Side-chain substitutions in an antibody Fv directed at HypA

The starting design was an antibody Fv modelled against the hydrogenase maturation factor HypA from Beijerinckia indica subsp. indica.

Target: MHELSLCESVIETIMDNVRTHHFSQVRRVRLTVGRFAGVETEALRFSFDVVARGTLVEGAELELLEEPGAAWCFDCSETVPLMDRLDPCPRCGGTRLHPTAGTDVMIKDLEVI

Starting design: VH: QVQLVQSGAEVKKPGSSVKVSCKASGGTISLHEISWVRQAPGQGLEWMGWIFPIYGETNYAQKFQGRVIITADESSNTAYMELNSLKSEDTAVYYCAKLPISGGGLDFDVKVVAKDIWGQGTMVTVSS VL: DIVLTQTPLSLPVSLGDQASISCRSSQSLLDSNGNNNLHWYLQKPGQSPKLLIYKVSNRDSGVPDRFSGSGSGTDFTLKISRVEAEDLGVYFCSQKGPKNTVTFGAGTKLELK

Structure prediction before any mutation:
């Protein structure tokens, strides 16, 4: 499942930092969630809770921040905002679009003790 | 909140060893980097080393390398510091402490909420 | 090892004075993530040390705003805008460096004239 794999990667990254920086508690994880990342928010929250069990991340607050979608329009030769990945260019109606933002899920930051 | 309670004062002869205990309550010691810091009378603070019990890792200050042994017993929730080959210069108050950690990540920020927890100190007097 | 040099070692004051304490590091304290892991502790007579300011300028909970920290790299300063009786004691700077090693400055005794 896409959300489960993402959470496994996120928590693995956090736990690698525990060994290096000796965190004793993770209080909050903030993720940016791209509009085009193909991620359902409630499934991501559920997956995070499941994967965090038994780790130092268990019980941490999860904050999800939306990253808006954008794409390069080859017909307009500029970056345009895009609400859905399959929408045409809002300026010209063209379909020659290459996504430039909103495609990933990323750790924005952590709050730790 | 985690609290650290240390063993009582000790008087030792030169050449002997001392082992000071540091019991944690209100939390599990294995999840904390526990440092030992000493302070000779009227002097400053001197870091001796730490243990990170969850990974079984220790690190000792260069000055104490070879004379200090820091251990933890998870079943009793207690850390220990043993200092060997005692000299009169080792007369000091010995603290166990959780000190603030370093933050950081490769592709993201880490906000560290600094916390410190100090034991009450254990006076060790080395005299002939 | 990183050496922290505090000046002055003794700082006699009258209540209400401004006070300034310097901590100079033998090496930059900027870590690979852009943090200066330089902390200030106050040890009042007969007590264990207690964190006052962390990561250069952040006051610990309950620390009055008359305390401020500044600096970067190798040069750091703790200032007290108006000294009160409860501020008397010994101030230590501290750093946590590579492999989580810790050093302390020699201390600055803030005392009445």
């Amino acid at each position: 499942m896409h959300e489960l794999s993402l959470c496994e990667s996120v928590i693995e990254t956090i736990m690698d930092n525990v060994r290096t920086h000796h965190f004793s508690q993770v209080r909050r994880v903030r993720l940016t969630v791209g509009r085009f990342a193909g991620v359902e928010t409630e499934a991501l929250r559920f997956s995070f809770d499941v994967v965090a069990r038994g780790t130092l991340v268990e019980g941490a607050e999860l904050e999800l921040l939306e990253e808006p979608g954008a794409a390069w329009c080859f017909d307009c030769s500029e970056t345009v905002p895009l609400m859905d990945r399959l929408d045409p260019c809002p300026r010209c109606g063209g379909t020659r679009l290459h996504p430039t933002a909103g495609t990933d899920v990323m750790i924005k930051d952590l709050e730790v003790i | 909140q985690v609290q650290l309670v240390q063993s009582g004062a000790e008087v030792k002869k030169p050449g002997s060893s001392v082992k000071v205990s540091c019991k944690a309550s209100g939390g599990t010691i294995s999840l904390h980097e526990i440092s030992w810091v000493r302070q000779a009378p009227g002097q400053g603070l001197e870091w001796m080393g730490w243990i990170f019990p969850i990974y079984g890792e220790t690190n000792y200050a260069q000055k104490f390398q070879g004379r200090v042994i820091i251990t933890a017993d998870e079943s009793s929730n207690t850390a220990y510091m043993e200092l060997n080959s005692l000299k009169s210069e080792d007369t000091a108050v010995y603290y166990c402490a959780k000190l603030p950690i370093s933050g950081g990540g490769l592709d993201f920020d880490v906000k560290v909420v600094a916390k410190d927890i100090w034991g009450q100190g254990t006076m060790v007097t080395v005299s002939s | 090892d990183i050496v922290l040099t505090q000046t002055p070692l003794s700082l006699p004051v009258s209540l209400g004075d401004q006070a300034s304490i310097s901590c100079r590091s033998s090496q930059s304290l900027l870590d690979s993530n852009g943090n200066n892991n330089l902390h200030w502790y106050l040890q009042k007579p007969g007590q264990s040390p207690k964190l006052l300011i962390y990561k250069v300028s952040n006051r610990d909970s309950g620390v009055p705003d008359r305390f401020s920290g500044s600096g970067s790299g190798t040069d750091f300063t703790l200032k007290i805008s108006r000294v009160e009786a409860e501020d008397l004691g010994v101030y230590f700077c501290s750093q946590k460096g590579p492999k989580n090693t810790v050093t302390f400055g020699a201390g600055t005794k803030l005392e009445l004239k």

All structures and binding effects described here came from computational prediction, not laboratory measurement. Numbering is sequential along each chain; H: and L: mark the binder's heavy and light chains, and target residues carry no prefix.

CDR-H3 lay along a target strand, with H:D109, H:K111 and H:V113 making backbone hydrogen bonds to the stretch from L110 to V112. CDR-H1 and CDR-H2 met the end of a helix and the following loop, from V18 to S24. The light chain contributed a hydrogen bond from L:N100 to the backbone of T20.

1. What H:D109W did, in essence, was leave predicted binding about as it was. The tryptophan kept this CDR-H3 position's backbone bond to L110 and added packing against I107, D109 and L110. However, H:F108 lost I107 and L110, and H:I101 lost I113, so the gains and losses may have cancelled. The starting sequence remained the working design.

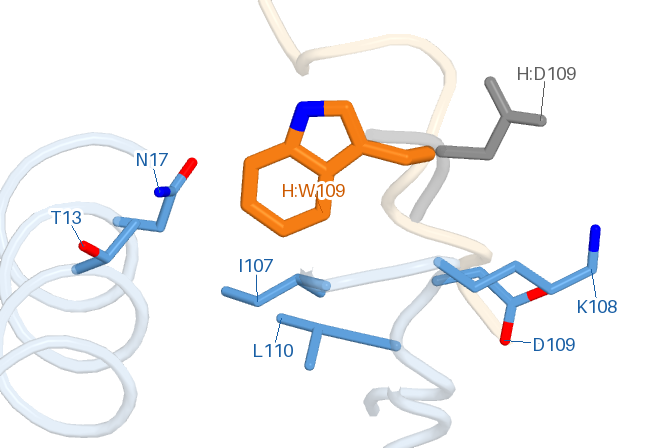
H:D109W with the old side chain in gray, the new one in orange, and target residues including I107, D109 and L110 in blue. In every panel, a dashed line is a polar contact in that particular model; the text counts only contacts that most of the models share.

2. With H:E57T in place, the binder was predicted to roughly match the working design. The CDR-H2 glutamate had formed a salt bridge with R19, whereas the shorter, neutral threonine only grazed H22. The bridge therefore seemed to contribute little. The substitution was not kept.

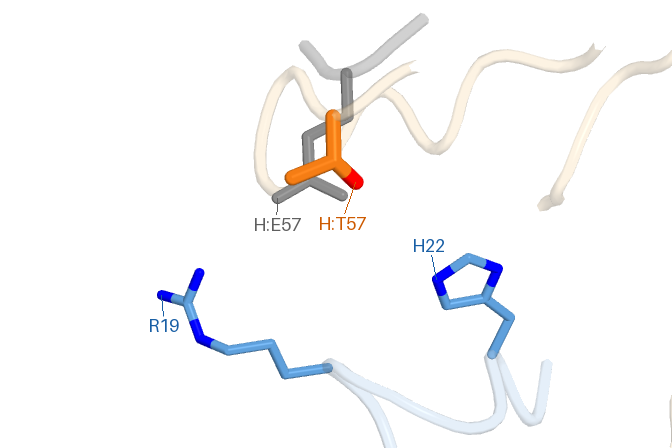
H:E57T with target R19 and H22.

3. H:L31Y amounted to an upgrade in predicted binding. In CDR-H1, leucine had only brushed F23, S24 and L56, while tyrosine packed against M15, V18 and L56. The larger ring probably reached hydrophobic surface that leucine could not cover. Meanwhile, H:E57 traded its R19 salt bridge for a hydrogen bond to H22, and L:N100 lost its bond to T20. H:Y31 entered the working design.

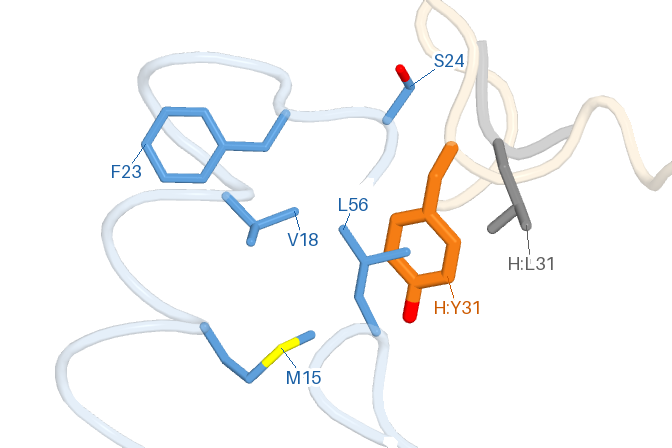
H:L31Y with target M15, V18, F23, S24 and L56.

4. With H:V110I, the binder was computed to grip the target better. In CDR-H3, valine had rested on F23 and V112; isoleucine kept V112 and exchanged F23 for the helix residues N17 and H21. Its extra carbon plausibly helped span helix and strand while preserving the branching that suits an extended backbone. Among other shifts, H:Y31 gained S24 and H:G104 lost a backbone hydrogen bond to H21. The substitution was carried forward.

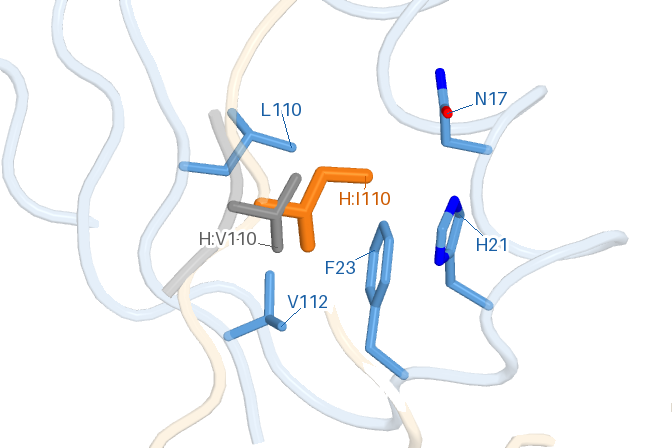
H:V110I with target N17, H21, F23 and V112.

5. H:E33K sent predicted binding far below that of the working design. The CDR-H1 glutamate had packed against H22 and hydrogen-bonded to it. With lysine, the binder could not be placed reliably, so its contacts were unknown. Replacing a hydrogen-bond acceptor with a positive charge may have disrupted recognition of H22. Glutamate stayed.

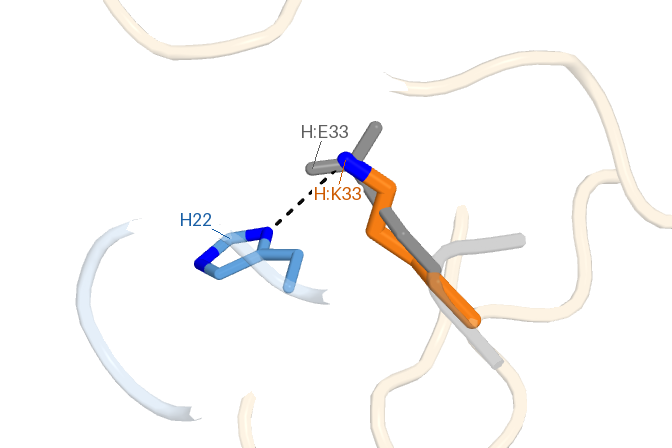
H:E33K with target H22.

6. Under H:G103Q, modelled affinity moved downward. The CDR-H3 glycine had lightly touched H21, and glutamine found no lasting partner. H:I110 also lost N17 and H21, and H:Y31 lost S24. Glycine, which was retained, perhaps allowed a loop shape that held H:I110 against the helix.

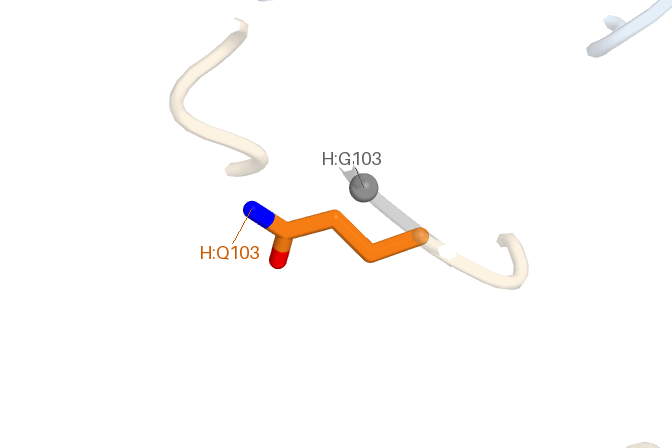
H:G103Q, with no target residue near enough to draw.

7. What H:V112L did was reduce predicted binding sharply. This CDR-H3 valine had made only slight contact with target V112, and leucine merely skimmed V112 and I113. Elsewhere, H:Y31 lost S24, H:I101 lost I113 and H:I110 lost N17, while H:G104 and H:L106 gained H21. These shifts suggested a rearranged loop, but did not clearly explain so large a drop. Leucine was discarded.

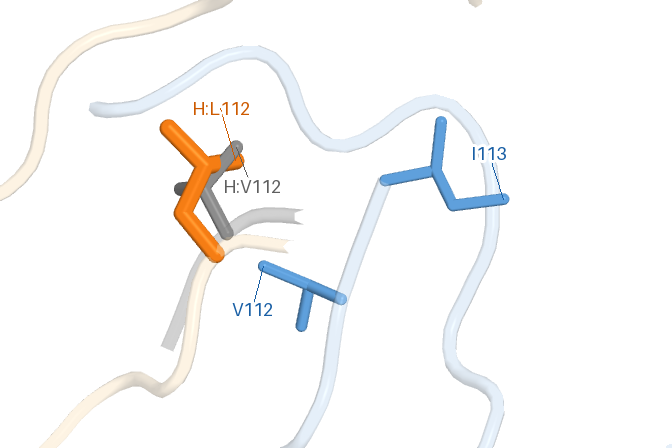
H:V112L with target V112 and I113.

8. With H:I110K in place, the binder was predicted to underperform the working design by a wide margin. Isoleucine's packing against N17, H21 and V112 gave way to glancing contacts, and neighbouring H:K111 lost its salt bridge to D109. A flexible, charged side chain was probably ill suited to a site that had accepted compact, nonpolar valine and isoleucine. H:I110 remained.

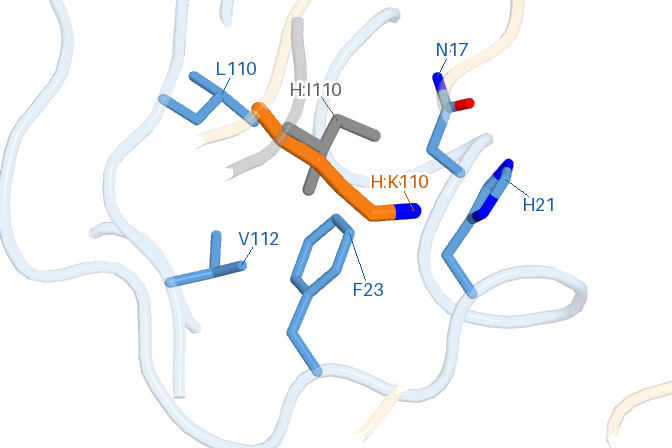
H:I110K with target N17, H21, F23 and V112.

9. H:F108Q was a downgrade to computed binding. The CDR-H3 phenylalanine had lain against T13 on the helix and I107 and L110 on the strand. Glutamine held no stable contact, and H:I110 also lost H21. The polar amide apparently could not replace the ring on this largely hydrophobic patch, and it was not adopted.

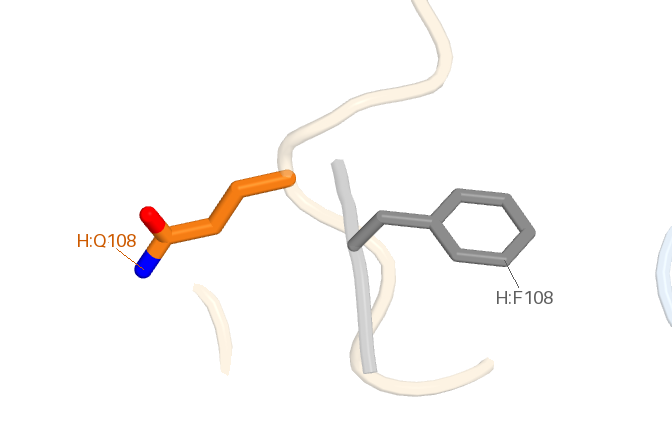
H:F108Q, with the old binder superimposed on the new pose and no target residue near enough to draw.

10. With H:V113W, the binder was expected to grip the target less well. The backbone bond to V112 survived, but side-chain packing moved from E111 to R27 and I113, and H:I101 lost I113. The bulky indole may have displaced more useful contacts than it supplied. Valine was kept.

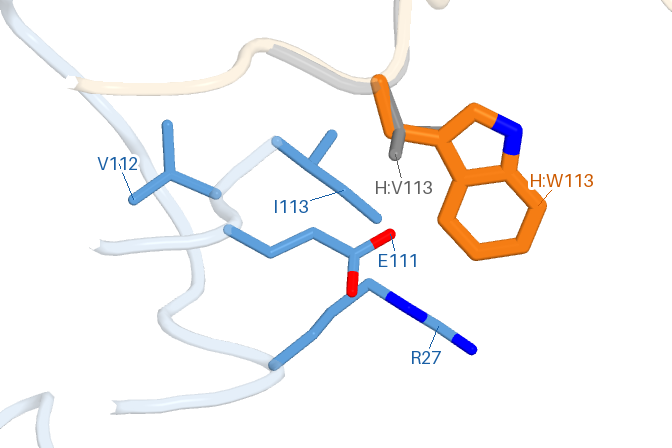
H:V113W with target R27, E111, V112 and I113.

11. H:F108M brought predicted binding down relative to the working design. Methionine preserved packing against I107 and L110 but not T13, and H:D109 came close to the like-charged target D109. Together with trial 9, this suggested that the site favored a broad, rigid ring, with hydrophobicity alone being insufficient. Phenylalanine stayed.

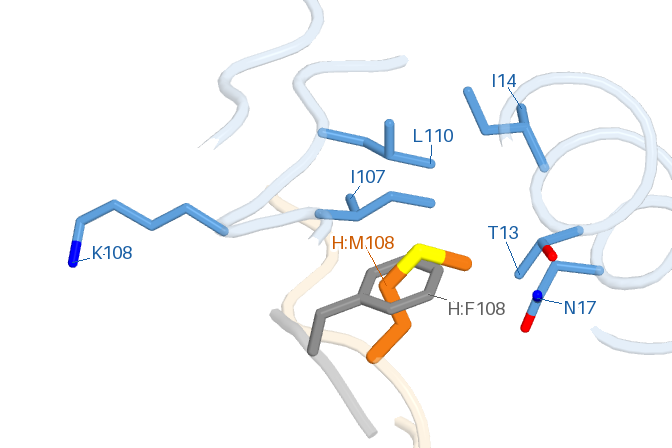
H:F108M with target residues including T13, I107 and L110.

12. Under H:D109L, computed affinity fell. Leucine made the same backbone bond to L110 as aspartate and added no packing, while H:K111 stopped packing against D109. Unlike tryptophan in trial 1, leucine may have offered nothing to offset a neighbour's loss. It was set aside.

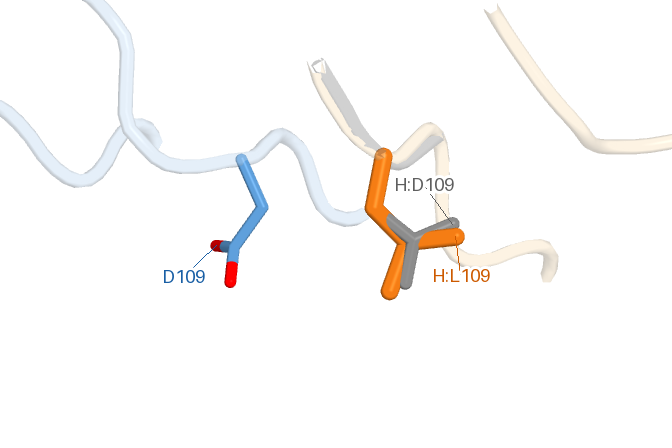
H:D109L with target D109.

13. What H:V112P did was boost predicted binding. Proline, like valine, scarcely reached target V112, and the contacts did not explain the gain: H:Y31 lost M15, H:E57 lost its bond to H22 and H:I101 lost I113. Proline may have steadied the backbone between the strand-pairing H:K111 and H:V113, where the less restrictive leucine had fared poorly. It joined the working design.

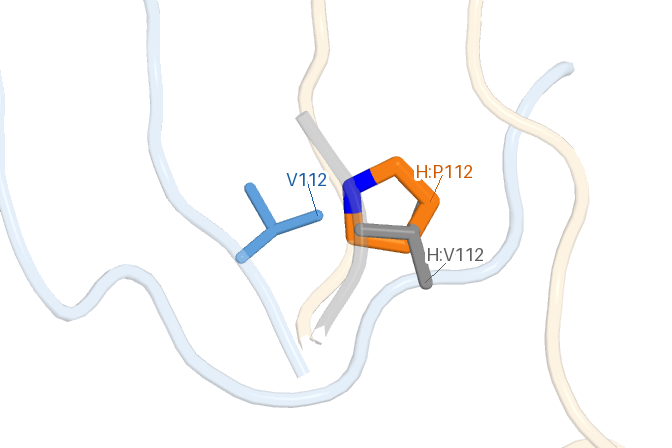
H:V112P with target V112.

14. With H:H32N in place, the modelled binder appeared to match the working design. The CDR-H1 histidine had packed against S24, which the smaller asparagine only brushed. Close packing here thus seemed dispensable, but with no clear gain, histidine was retained.

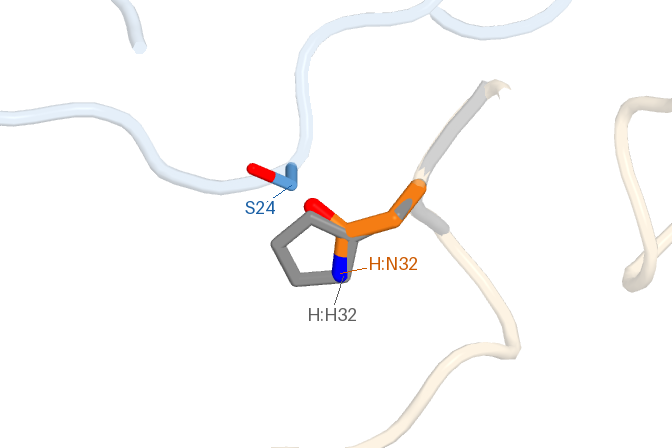
H:H32N with target S24.

15. H:D109M counted as a downgrade in predicted binding. The backbone bond to L110 persisted, and the contacts offered no explanation. Methionine, like leucine, may have left a nonpolar side chain exposed without the packing that tryptophan had found in the starting design. Aspartate remained.

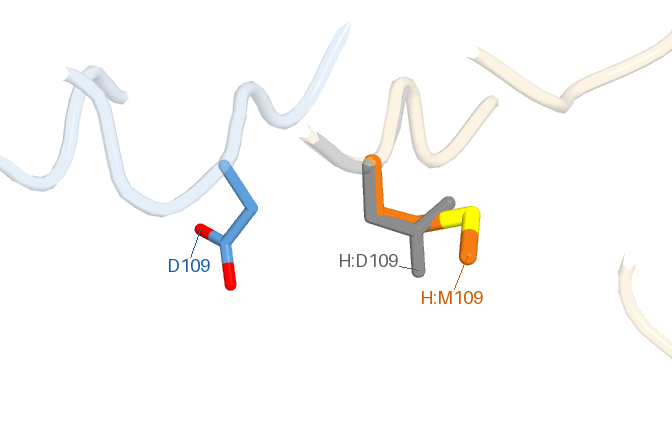
H:D109M with target D109.

16. With H:A114Q, the binder was predicted to hold the target less firmly. Neither residue at this CDR-H3 position made a persistent target contact, so the effect was probably indirect. H:Y31 shifted from V18 to Q25, H:I101 shifted from H22 to H21, and H:H32 lost S24, although H:E33 gained packing against H22. Alanine was kept.

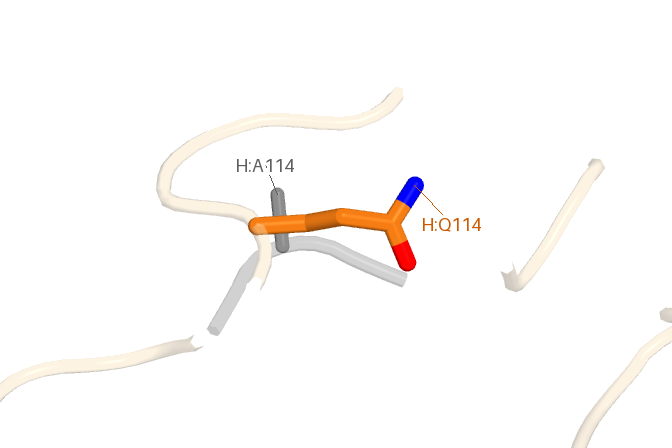
H:A114Q, with no target residue near enough to draw.

The best design overall combined H:L31Y, H:V110I and H:V112P. It was predicted to bind far better than the starting design, and its interface was modelled with confidence.

Final design: VH: QVQLVQSGAEVKKPGSSVKVSCKASGGTISYHEISWVRQAPGQGLEWMGWIFPIYGETNYAQKFQGRVIITADESSNTAYMELNSLKSEDTAVYYCAKLPISGGGLDFDIKPVAKDIWGQGTMVTVSS VL: DIVLTQTPLSLPVSLGDQASISCRSSQSLLDSNGNNNLHWYLQKPGQSPKLLIYKVSNRDSGVPDRFSGSGSGTDFTLKISRVEAEDLGVYFCSQKGPKNTVTFGAGTKLELK

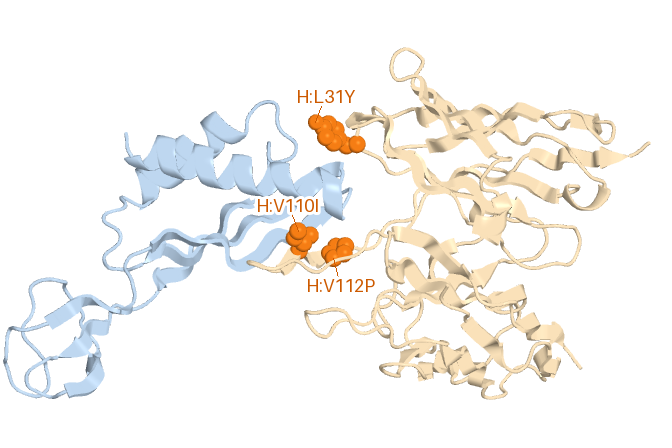
The final complex, with the target in pale blue, the binder in pale orange and the substituted side chains as orange spheres.

The predictions favored a binder that paired its backbone with the target strand at L110 and V112, through H:D109, H:K111 and H:V113, while reaching across to the helix. That reach was best served by an aromatic ring at H:108 and a branched, nonpolar isoleucine at H:110. Around the helix end, they favored tyrosine at H:31 against V18 and L56, and glutamate at H:33 bonded to H22, which H:W50 and H:F52 also contacted.

Positions with little direct contact mattered too, with glycine preferred at H:103, proline at H:112 and alanine at H:114, whereas H:32 and H:57 tolerated smaller polar residues. The changes to avoid, by these predictions, were lysine at H:33 or H:110, loss of the ring at H:108, leucine or methionine at H:109, and added bulk at H:103 or from H:112 to H:114.